The target is a bacterial NADP-dependent oxidoreductase domain-containing protein.

Target sequence: MSLESSKSNNFEKFITVQPEYSLLNRDIEAELIPACEYYNIGILPYFPLASGALTGKYKRGEDLPEGTRLGENKERAGEILTSDTFSLLESLEIFAKARNKSLLDLAFAWLLANPLVSSVIAGATKPEQVVANARTASWKLTKTEVNEVNDILNNHK

Starting minibinder sequence: MSLEEIFREELERKYPGKITLVDVVEINGYLYFFFEVEEDGRPFYVLFLAKEDGSPEPKYLGIFTN

In silico complex, binder last:
Amino acid sequence: MSLESSKSNNFEKFITVQPEYSLLNRDIEAELIPACEYYNIGILPYFPLASGALTGKYKRGEDLPEGTRLGENKERAGEILTSDTFSLLESLEIFAKARNKSLLDLAFAWLLANPLVSSVIAGATKPEQVVANARTASWKLTKTEVNEVNDILNNHK
Amino acid sequence: MSLEEIFREELERKYPGKITLVDVVEINGYLYFFFEVEEDGRPFYVLFLAKEDGSPEPKYLGIFTN
């Protein structure tokens, strides 16, 4: 008996996984997401803002702000904030600003565009904690917009 | 030793409860082995991925229930 048959008959149980997933880390798309689609497994993204890189607080050529996650972990910052990463962030921010949205808005909206992602939680503590929910999201990307963002992600150098 | 037996033994080293293979499916040339693991009266699930010929090396994908 398949798991999917059991789930379709009752809505009391569902299965989730908490992988790392963001505009800057799409590794799960190759192997995990196909299985999640088959079994209807929900995804709760971990590090959805890539340690804050997707908030717009880190800029090319500027010192890392004190009190930020990457400002307090230089080794991690060096791994994430490469020249190629900054170029990608700049392209994504241009896309978002053309639509009167922020890079942060895009980071949430893109994740929530996946039907398996019903909510995204970011931040360590209140008031910095942000919860985005598919039912209440202010920016629901169109299919065209998702494709355009994915083209930016796939073609960045 | 079969891929199922390999994955079951890995789970048995980590979890004392009952381990049941729920399903095996092929997606995009990979075999996915879906196990149920009973722990403290509440099941969770684990997913392994492999190709039949062992290339690339078999992977644990990790799945949990709420």

All structures and binding outcomes described here are computed predictions, and none has been measured in an experiment.

Problem: The starting design is the first template, the best design so far, on which replacements are made. Its I27 rests on target P34 and Y38, its F34 on target L3 and Y39, and its E36 has no stable partner. What does I27L/F34M/E36R do?

Solution: Predicted affinity is higher, and this variant becomes the template. L27 keeps target Y38, M34 keeps target L3 and Y39, and R36 stays free. Binder Y45 now also meets target L3, and binder F64 meets target L32. Flexible methionine may let these hydrophobic surfaces settle together, though no single replacement can be credited.

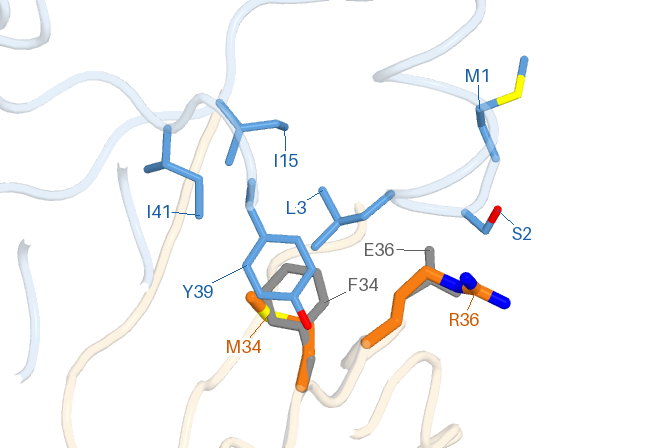
F34M and E36R near target L3, Y39 and I41, with old side chains in gray, new ones in orange and target residues in blue. These views use one predicted model apiece and draw its polar contacts as dashes; a bond that most other predictions lack is treated as absent in the text.

Problem: Binder L27 touches target Y38, Y45 touches target L3 and I15, F64 lies among target I15, V17, L32 and I41, and N66 meets target K13. How does L27Y/Y45V/F64K/N66Q fare?

Solution: Predicted affinity is far lower, so the template stays. No reliable binding arrangement emerges. Plausibly, lysine at binder position 64 brings a charge into a hydrophobic patch, while valine at 45 is too short to replace a ring.

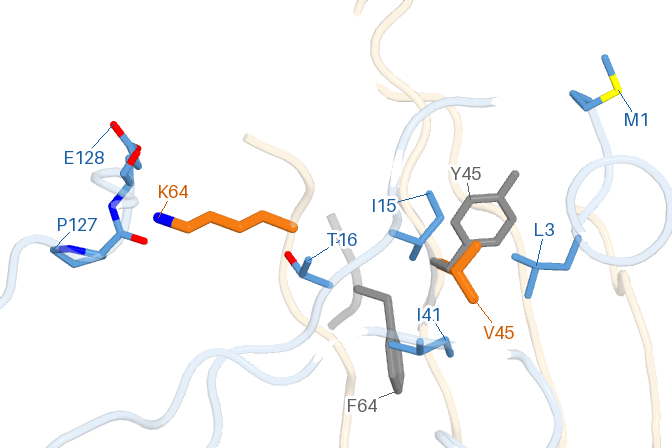
F64K and Y45V, overlaid on the template's pose, with target L3, I15 and I41.

Problem: Binder N28 grazes target P34, while Y32 hydrogen-bonds to the backbone of target E31 and leans on target A35. Binder F64 occupies its hydrophobic patch. What follows from N28V/Y32R/F64L?

Solution: The variant is dropped, with much lower predicted affinity and no dependable placement on the target. Arginine probably cannot reproduce the combined packing and hydrogen bond of tyrosine, and leucine may fill the patch less fully than phenylalanine.

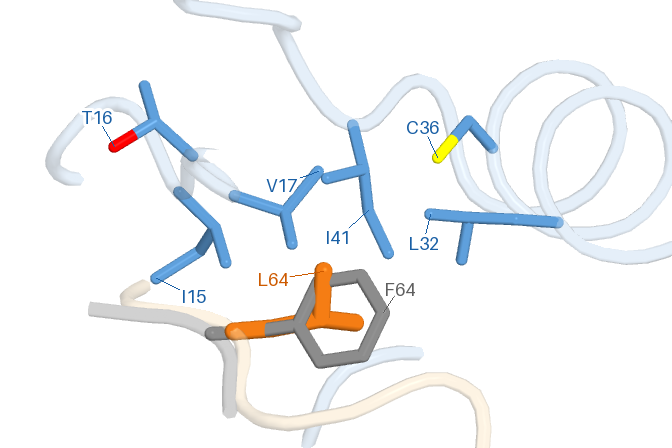
F64L, superimposed on the template's pose, among target I15, V17, L32 and I41.

Problem: On the binder's fourth strand, L61 touches target E31, G62 has no steady partner, I63 skims target T16 and V17, and T65 hydrogen-bonds with target T16. What does L61W/G62K/I63L/T65V bring?

Solution: This step gives higher predicted affinity, and all four replacements enter the template. W61 spreads over target V17, E31 and L32, L63 rests on target I15 and V17, V65 meets target K13, and K62 brushes target T16 and V17. Binder F64 leaves its patch and pairs backbone to backbone with target T16, as binder N66 does with target F14. The gain may come from this realigned strand pairing together with the broad tryptophan ring.

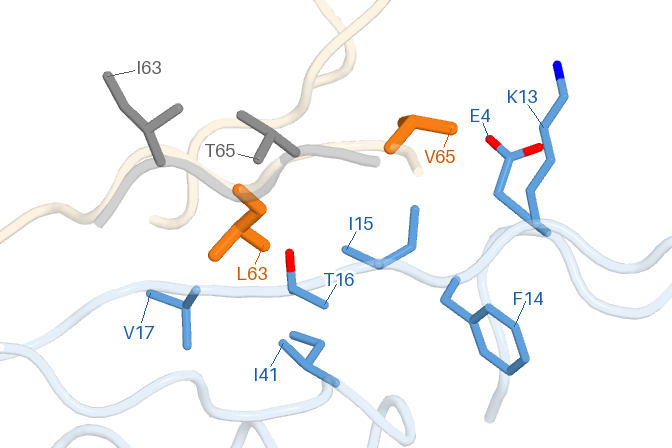
T65V and I63L beside target K13, F14, I15, T16 and V17.

Problem: Binder D23 hydrogen-bonds to target Y39, and L27 now covers target P34, A35 and Y38. Binder Y32 and K59 hold target E31 through its backbone and a salt bridge, respectively. What happens with D23S/L27D/Y32F/K59L?

Solution: Predicted affinity falls sharply, and the template is kept. The complex cannot be modelled with confidence. Phenylalanine lacks the hydrogen-bonding hydroxyl, leucine cannot form a salt bridge, and aspartate puts a charge against a nonpolar helix face, any of which could contribute.

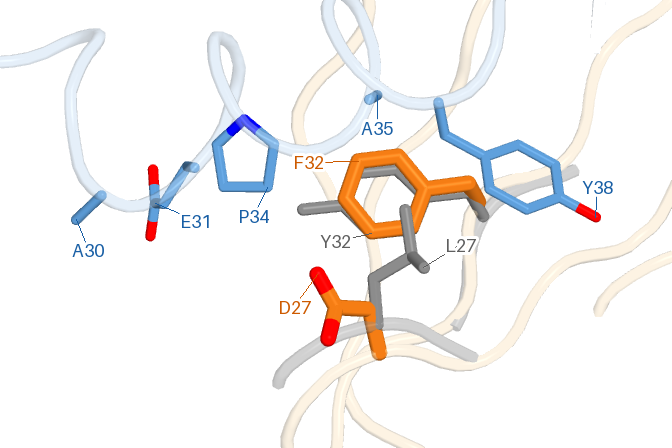
Y32F and L27D, placed on the template's pose, with target E31, P34, A35 and Y38.

Problem: Binder R36, P56 and Y60 make no lasting contact, whereas W61 covers target V17, E31 and L32. Where does R36E/P56S/Y60E/W61Y lead?

Solution: Predicted affinity is about the same, and the template stands. Y61 lies against target V17, P19 and L32 and hydrogen-bonds to target E31, while the other new residues remain unengaged. Tyrosine seems a workable substitute here, offering both an aromatic face and a polar tip.

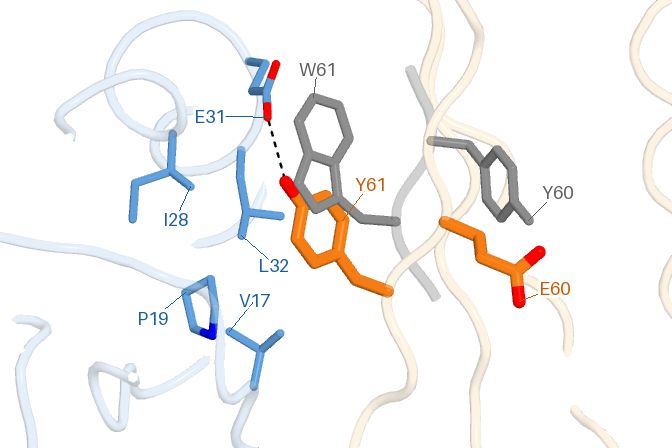
W61Y and Y60E with target V17, P19, E31 and L32.

Problem: Binder V22 has no regular partner, L49 and K59 both touch target E31, the latter with a salt bridge, and F64 pairs with the backbone of target T16. What is the effect of V22F/L49A/K59A/F64Y?

Solution: There is little change in predicted affinity, and nothing is carried forward. The alanines largely release target E31, but F22 finds target N10 and F11, and Y64 adds target Q18. Either the new packing offsets the losses, or the salt bridge contributes little.

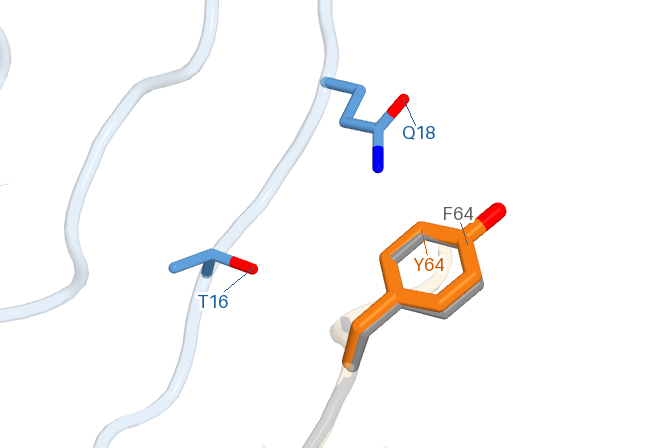
F64Y near target T16 and Q18, with the old binder laid onto the new pose.

Problem: Binder N28 lightly touches target P34, Y30 skims target A30 and E31, and F64 has its backbone bond to target T16. How does N28A/Y30F/F64Y compare?

Solution: Predicted affinity holds roughly level, leaving the template in place. A28 settles against target P34 and F30 against target E31, apparently to little effect. Y64 retains the bond to target T16, as expected of an interaction made by the main chain.

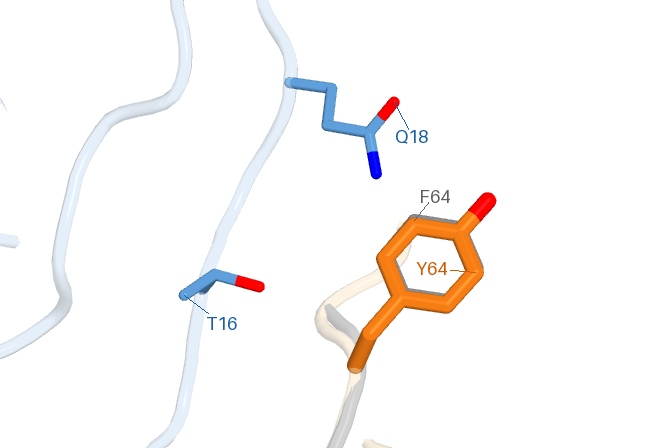
F64Y alongside target T16 and Q18.

Problem: Binder V22 is unengaged, M34 sits against target L3 and Y39, and F64 pairs with target T16. What comes of V22A/M34F/F64W?

Solution: Predicted affinity is lower, and the variant is set aside. F34 keeps target Y39 but loses target L3, W64 keeps the backbone bond and adds target Q18, and A22 stays free. The rigid ring at binder position 34 may fit less well than methionine, which agrees with the first step without isolating the cause.

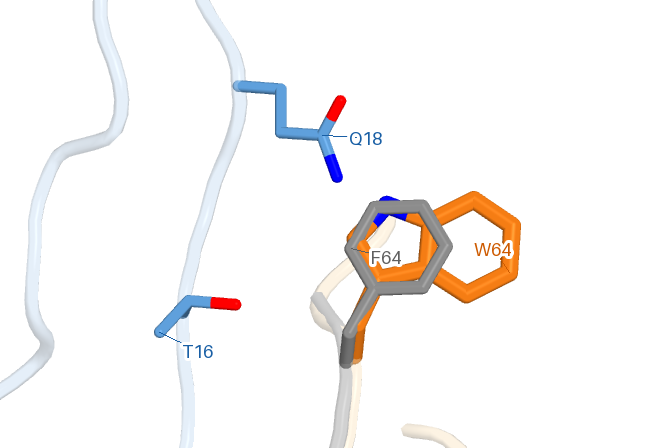
F64W alongside target T16 and Q18.

Problem: Binder V25 contacts target Y38 and Y39, M34 contacts target L3 and Y39, Y45 contacts target L3 and I15, and K59 bridges to target E31. What does V25A/M34Q/Y45A/K59R do?

Solution: The template stays, since predicted affinity is far lower. A25 loses target Y39, Q34 only grazes target F14 and Y39, and A45 trades its partners for target F14. Binder N66 also loses its backbone pairing. R59 preserves the salt bridge and binder R36 gains one with target E12, which suggests that charge pairs cannot make up for the lost packing and strand pairing.

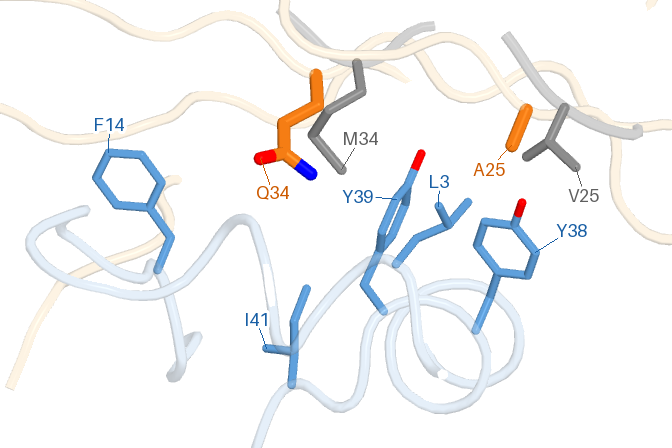
V25A and M34Q with target L3, F14, Y38 and Y39.

Problem: Binder V22 lacks a partner, M34 meets target L3 and Y39, K62 brushes target T16 and V17, and L63 rests on target I15 and V17. What results from V22M/M34L/K62T/L63Y?

Solution: A large drop in predicted affinity rules the variant out. It has no trustworthy pose, so contacts cannot explain the result. Tyrosine may be too bulky or polar at binder position 63, and branched leucine may fit poorly at 34.

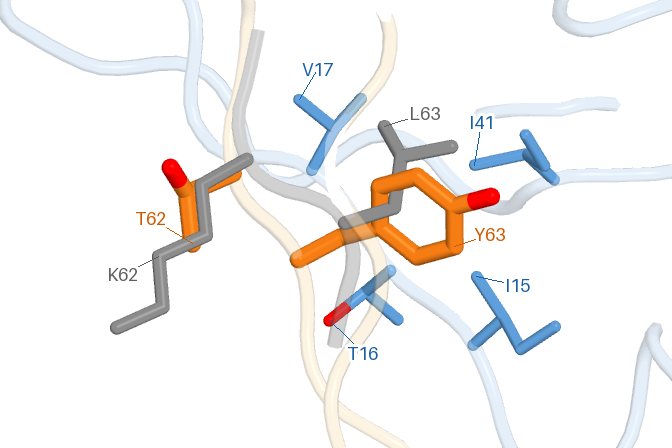
L63Y and K62T near target I15, T16, V17 and I41.

Problem: Binder N28 just reaches target P34, and R36 is free. Binder M34 lies on target L3 and Y39, and L63 on target I15 and V17. How does N28Q/M34F/R36Y/L63F turn out?

Solution: Predicted affinity is much lower, and the template is retained. Q28 meets target P34, Y36 meets target M1, and F63 extends to target L32 and I41. However, F34 exchanges target Y39 for I41. Binder K59 and W61 stop packing against target E31, and binder E57 brings a like charge close to it. The added rings may wedge the binder into a less favorable position.

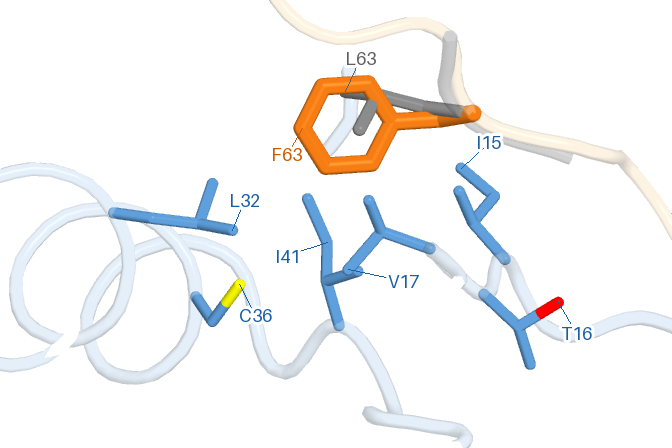
L63F among target I15, V17, L32 and I41.

Problem: Binder Y45 leans on target L3 and I15, K51 sits in a loop without steady contact, and W61 spans target V17, E31 and L32. What about Y45F/K51Y/W61M?

Solution: This step yields far lower predicted affinity and is not kept. F45 has the same partners as before, Y51 has none, and M61 swaps target E31 for P19. Losing the ring at binder position 61 or the hydroxyl at 45 may matter, but these modest contact changes do not explain so large a fall.

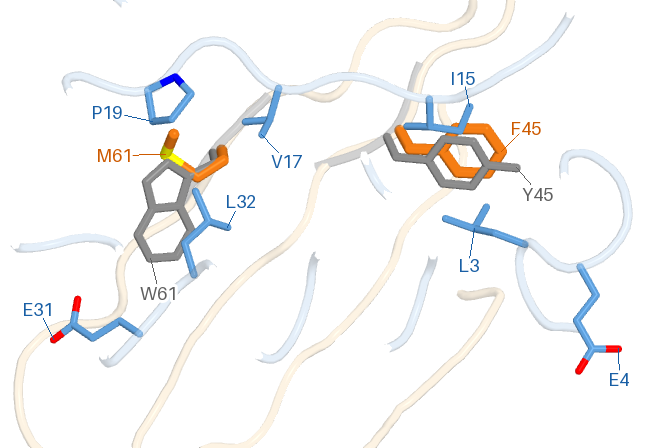
W61M and Y45F with target L3, I15, V17, P19, E31 and L32.

Problem: Binder L27 covers target P34, A35 and Y38, Y32 bonds to target E31, Y45 touches target L3 and I15, and L47 grazes target L32, A35 and Y39. What follows from L27Q/Y32W/Y45R/L47E?

Solution: Predicted affinity drops steeply, so the template remains. No convincing bound arrangement is found. Polar and charged side chains probably suit this largely hydrophobic surface poorly, because burying them means stripping away water, and tryptophan lacks the hydroxyl of binder Y32.

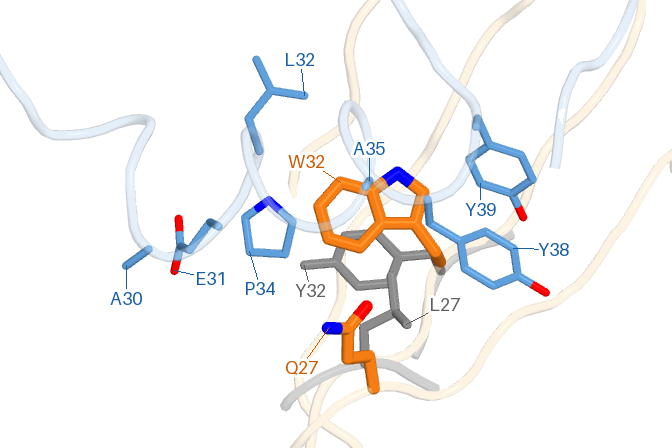
Y32W and L27Q, overlaid on the template's pose, with target E31, P34, A35 and Y38.

Problem: Binder V25 meets target Y38 and Y39, and L27 meets target P34, A35 and Y38. Binder K62 skims target T16 and V17, and L63 sits on target I15 and V17. What does V25L/L27Y/K62R/L63F produce?

Solution: Predicted affinity is lower, and the replacements are discarded. The binder shifts, with L25 keeping only target Y38 and Y27 only target P34. F63 adds target L32 and I41, R62 remains marginal, and binder W61 loses target E31. The larger side chains probably displace the binder from its fit along the helix.

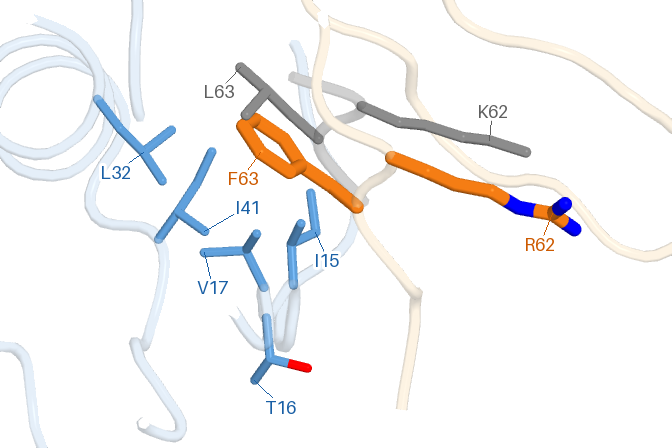
L63F and K62R near target I15, T16, V17, L32 and I41.

Problem: Binder D23 bonds to target Y39, L27 lies across target P34, A35 and Y38, K51 is free, and V65 touches target K13. How does D23N/L27M/K51F/V65L fare?

Solution: The variant has lower predicted affinity and is not adopted. N23 and M27 preserve the old contacts and F51 makes none, while L65 moves to target F14 and I15. Binder V25 loses target Y39 and binder W61 loses target E31, so the cost may arise indirectly, away from the replaced residues.

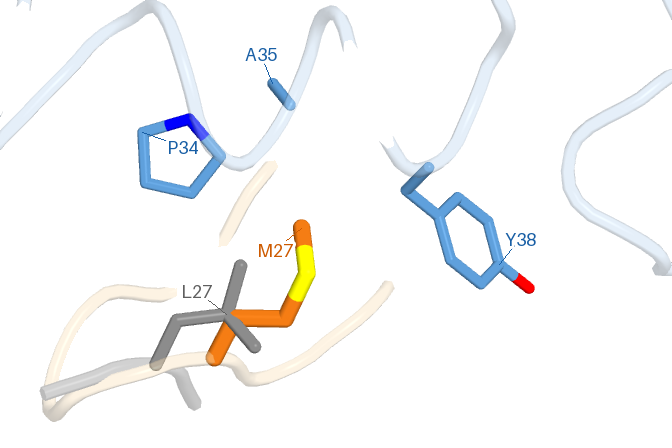
L27M against target P34, A35 and Y38.

Problem: Binder D23 hydrogen-bonds to target Y39, Y32 hydrogen-bonds to the backbone of target E31, and K59 pairs with that glutamate's charge. What happens with D23P/Y32F/K59A?

Solution: Predicted affinity is far lower, and the template is unchanged. The binder cannot be placed reliably. All three polar side chains are removed, and proline may also distort the first strand. Since K59A is tolerated in an earlier combination, the other two replacements are the likelier causes.

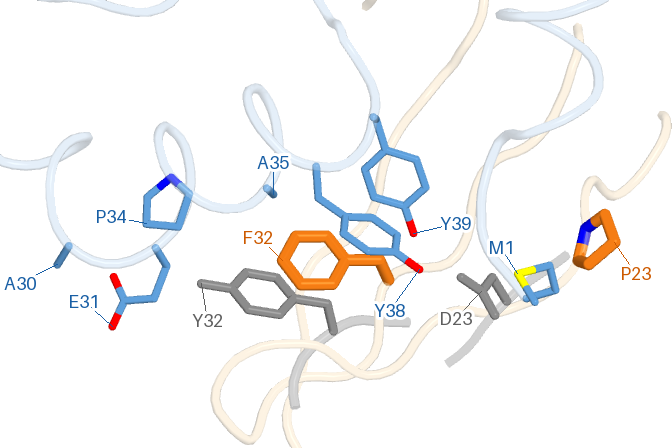
Y32F and D23P with target E31, A35 and Y39.

The best design overall comes from the fourth step and carries I27L/F34M/E36R/L61W/G62K/I63L/T65V. Its predicted affinity is far higher than that of the starting design, and its interface is modelled with confidence.

Final sequence: MSLEEIFREELERKYPGKITLVDVVELNGYLYFMFRVEEDGRPFYVLFLAKEDGSPEPKYWKLFVN

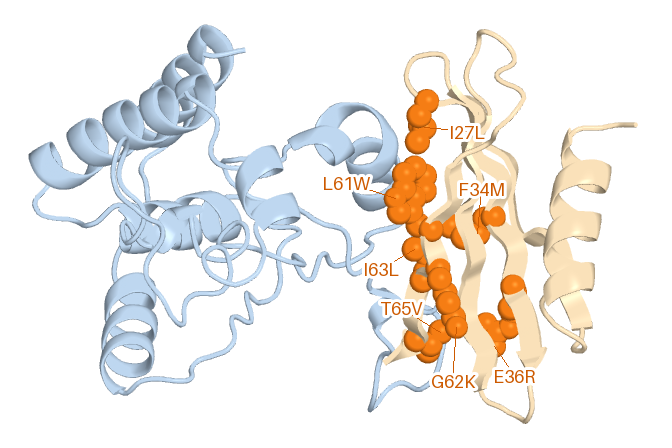
The final complex, with the target in pale blue, the binder in pale orange and side chains that differ from the start as orange spheres.

The predictions favor a binder whose fourth strand pairs with the target's strand, with binder positions 64 and 66 bonding to the backbone of target T16 and F14. Beside this pairing, they favor leucine at binder position 63, against target I15 and V17, and tryptophan or tyrosine at 61, reaching target V17, E31 and L32. Valine serves at binder position 65, and 64 accepts phenylalanine or tyrosine.

Along the target's helix, the preferred binder has moderately sized hydrophobic residues, V25, L27 and M34, with Y45 covering target L3 and I15. Binder D23 supplies a hydrogen bond to target Y39, and binder Y32 one to the backbone of target E31. Every variant lacking Y32 loses a reliable pose, although none changes it alone. The salt bridge from binder K59 appears more dispensable.

The predictions argue against putting charges on the hydrophobic face, shrinking its side chains, or crowding binder positions 27, 34 and 63 with aromatic rings. Because the replacements come in groups, each of these preferences is an inference from the combinations tried.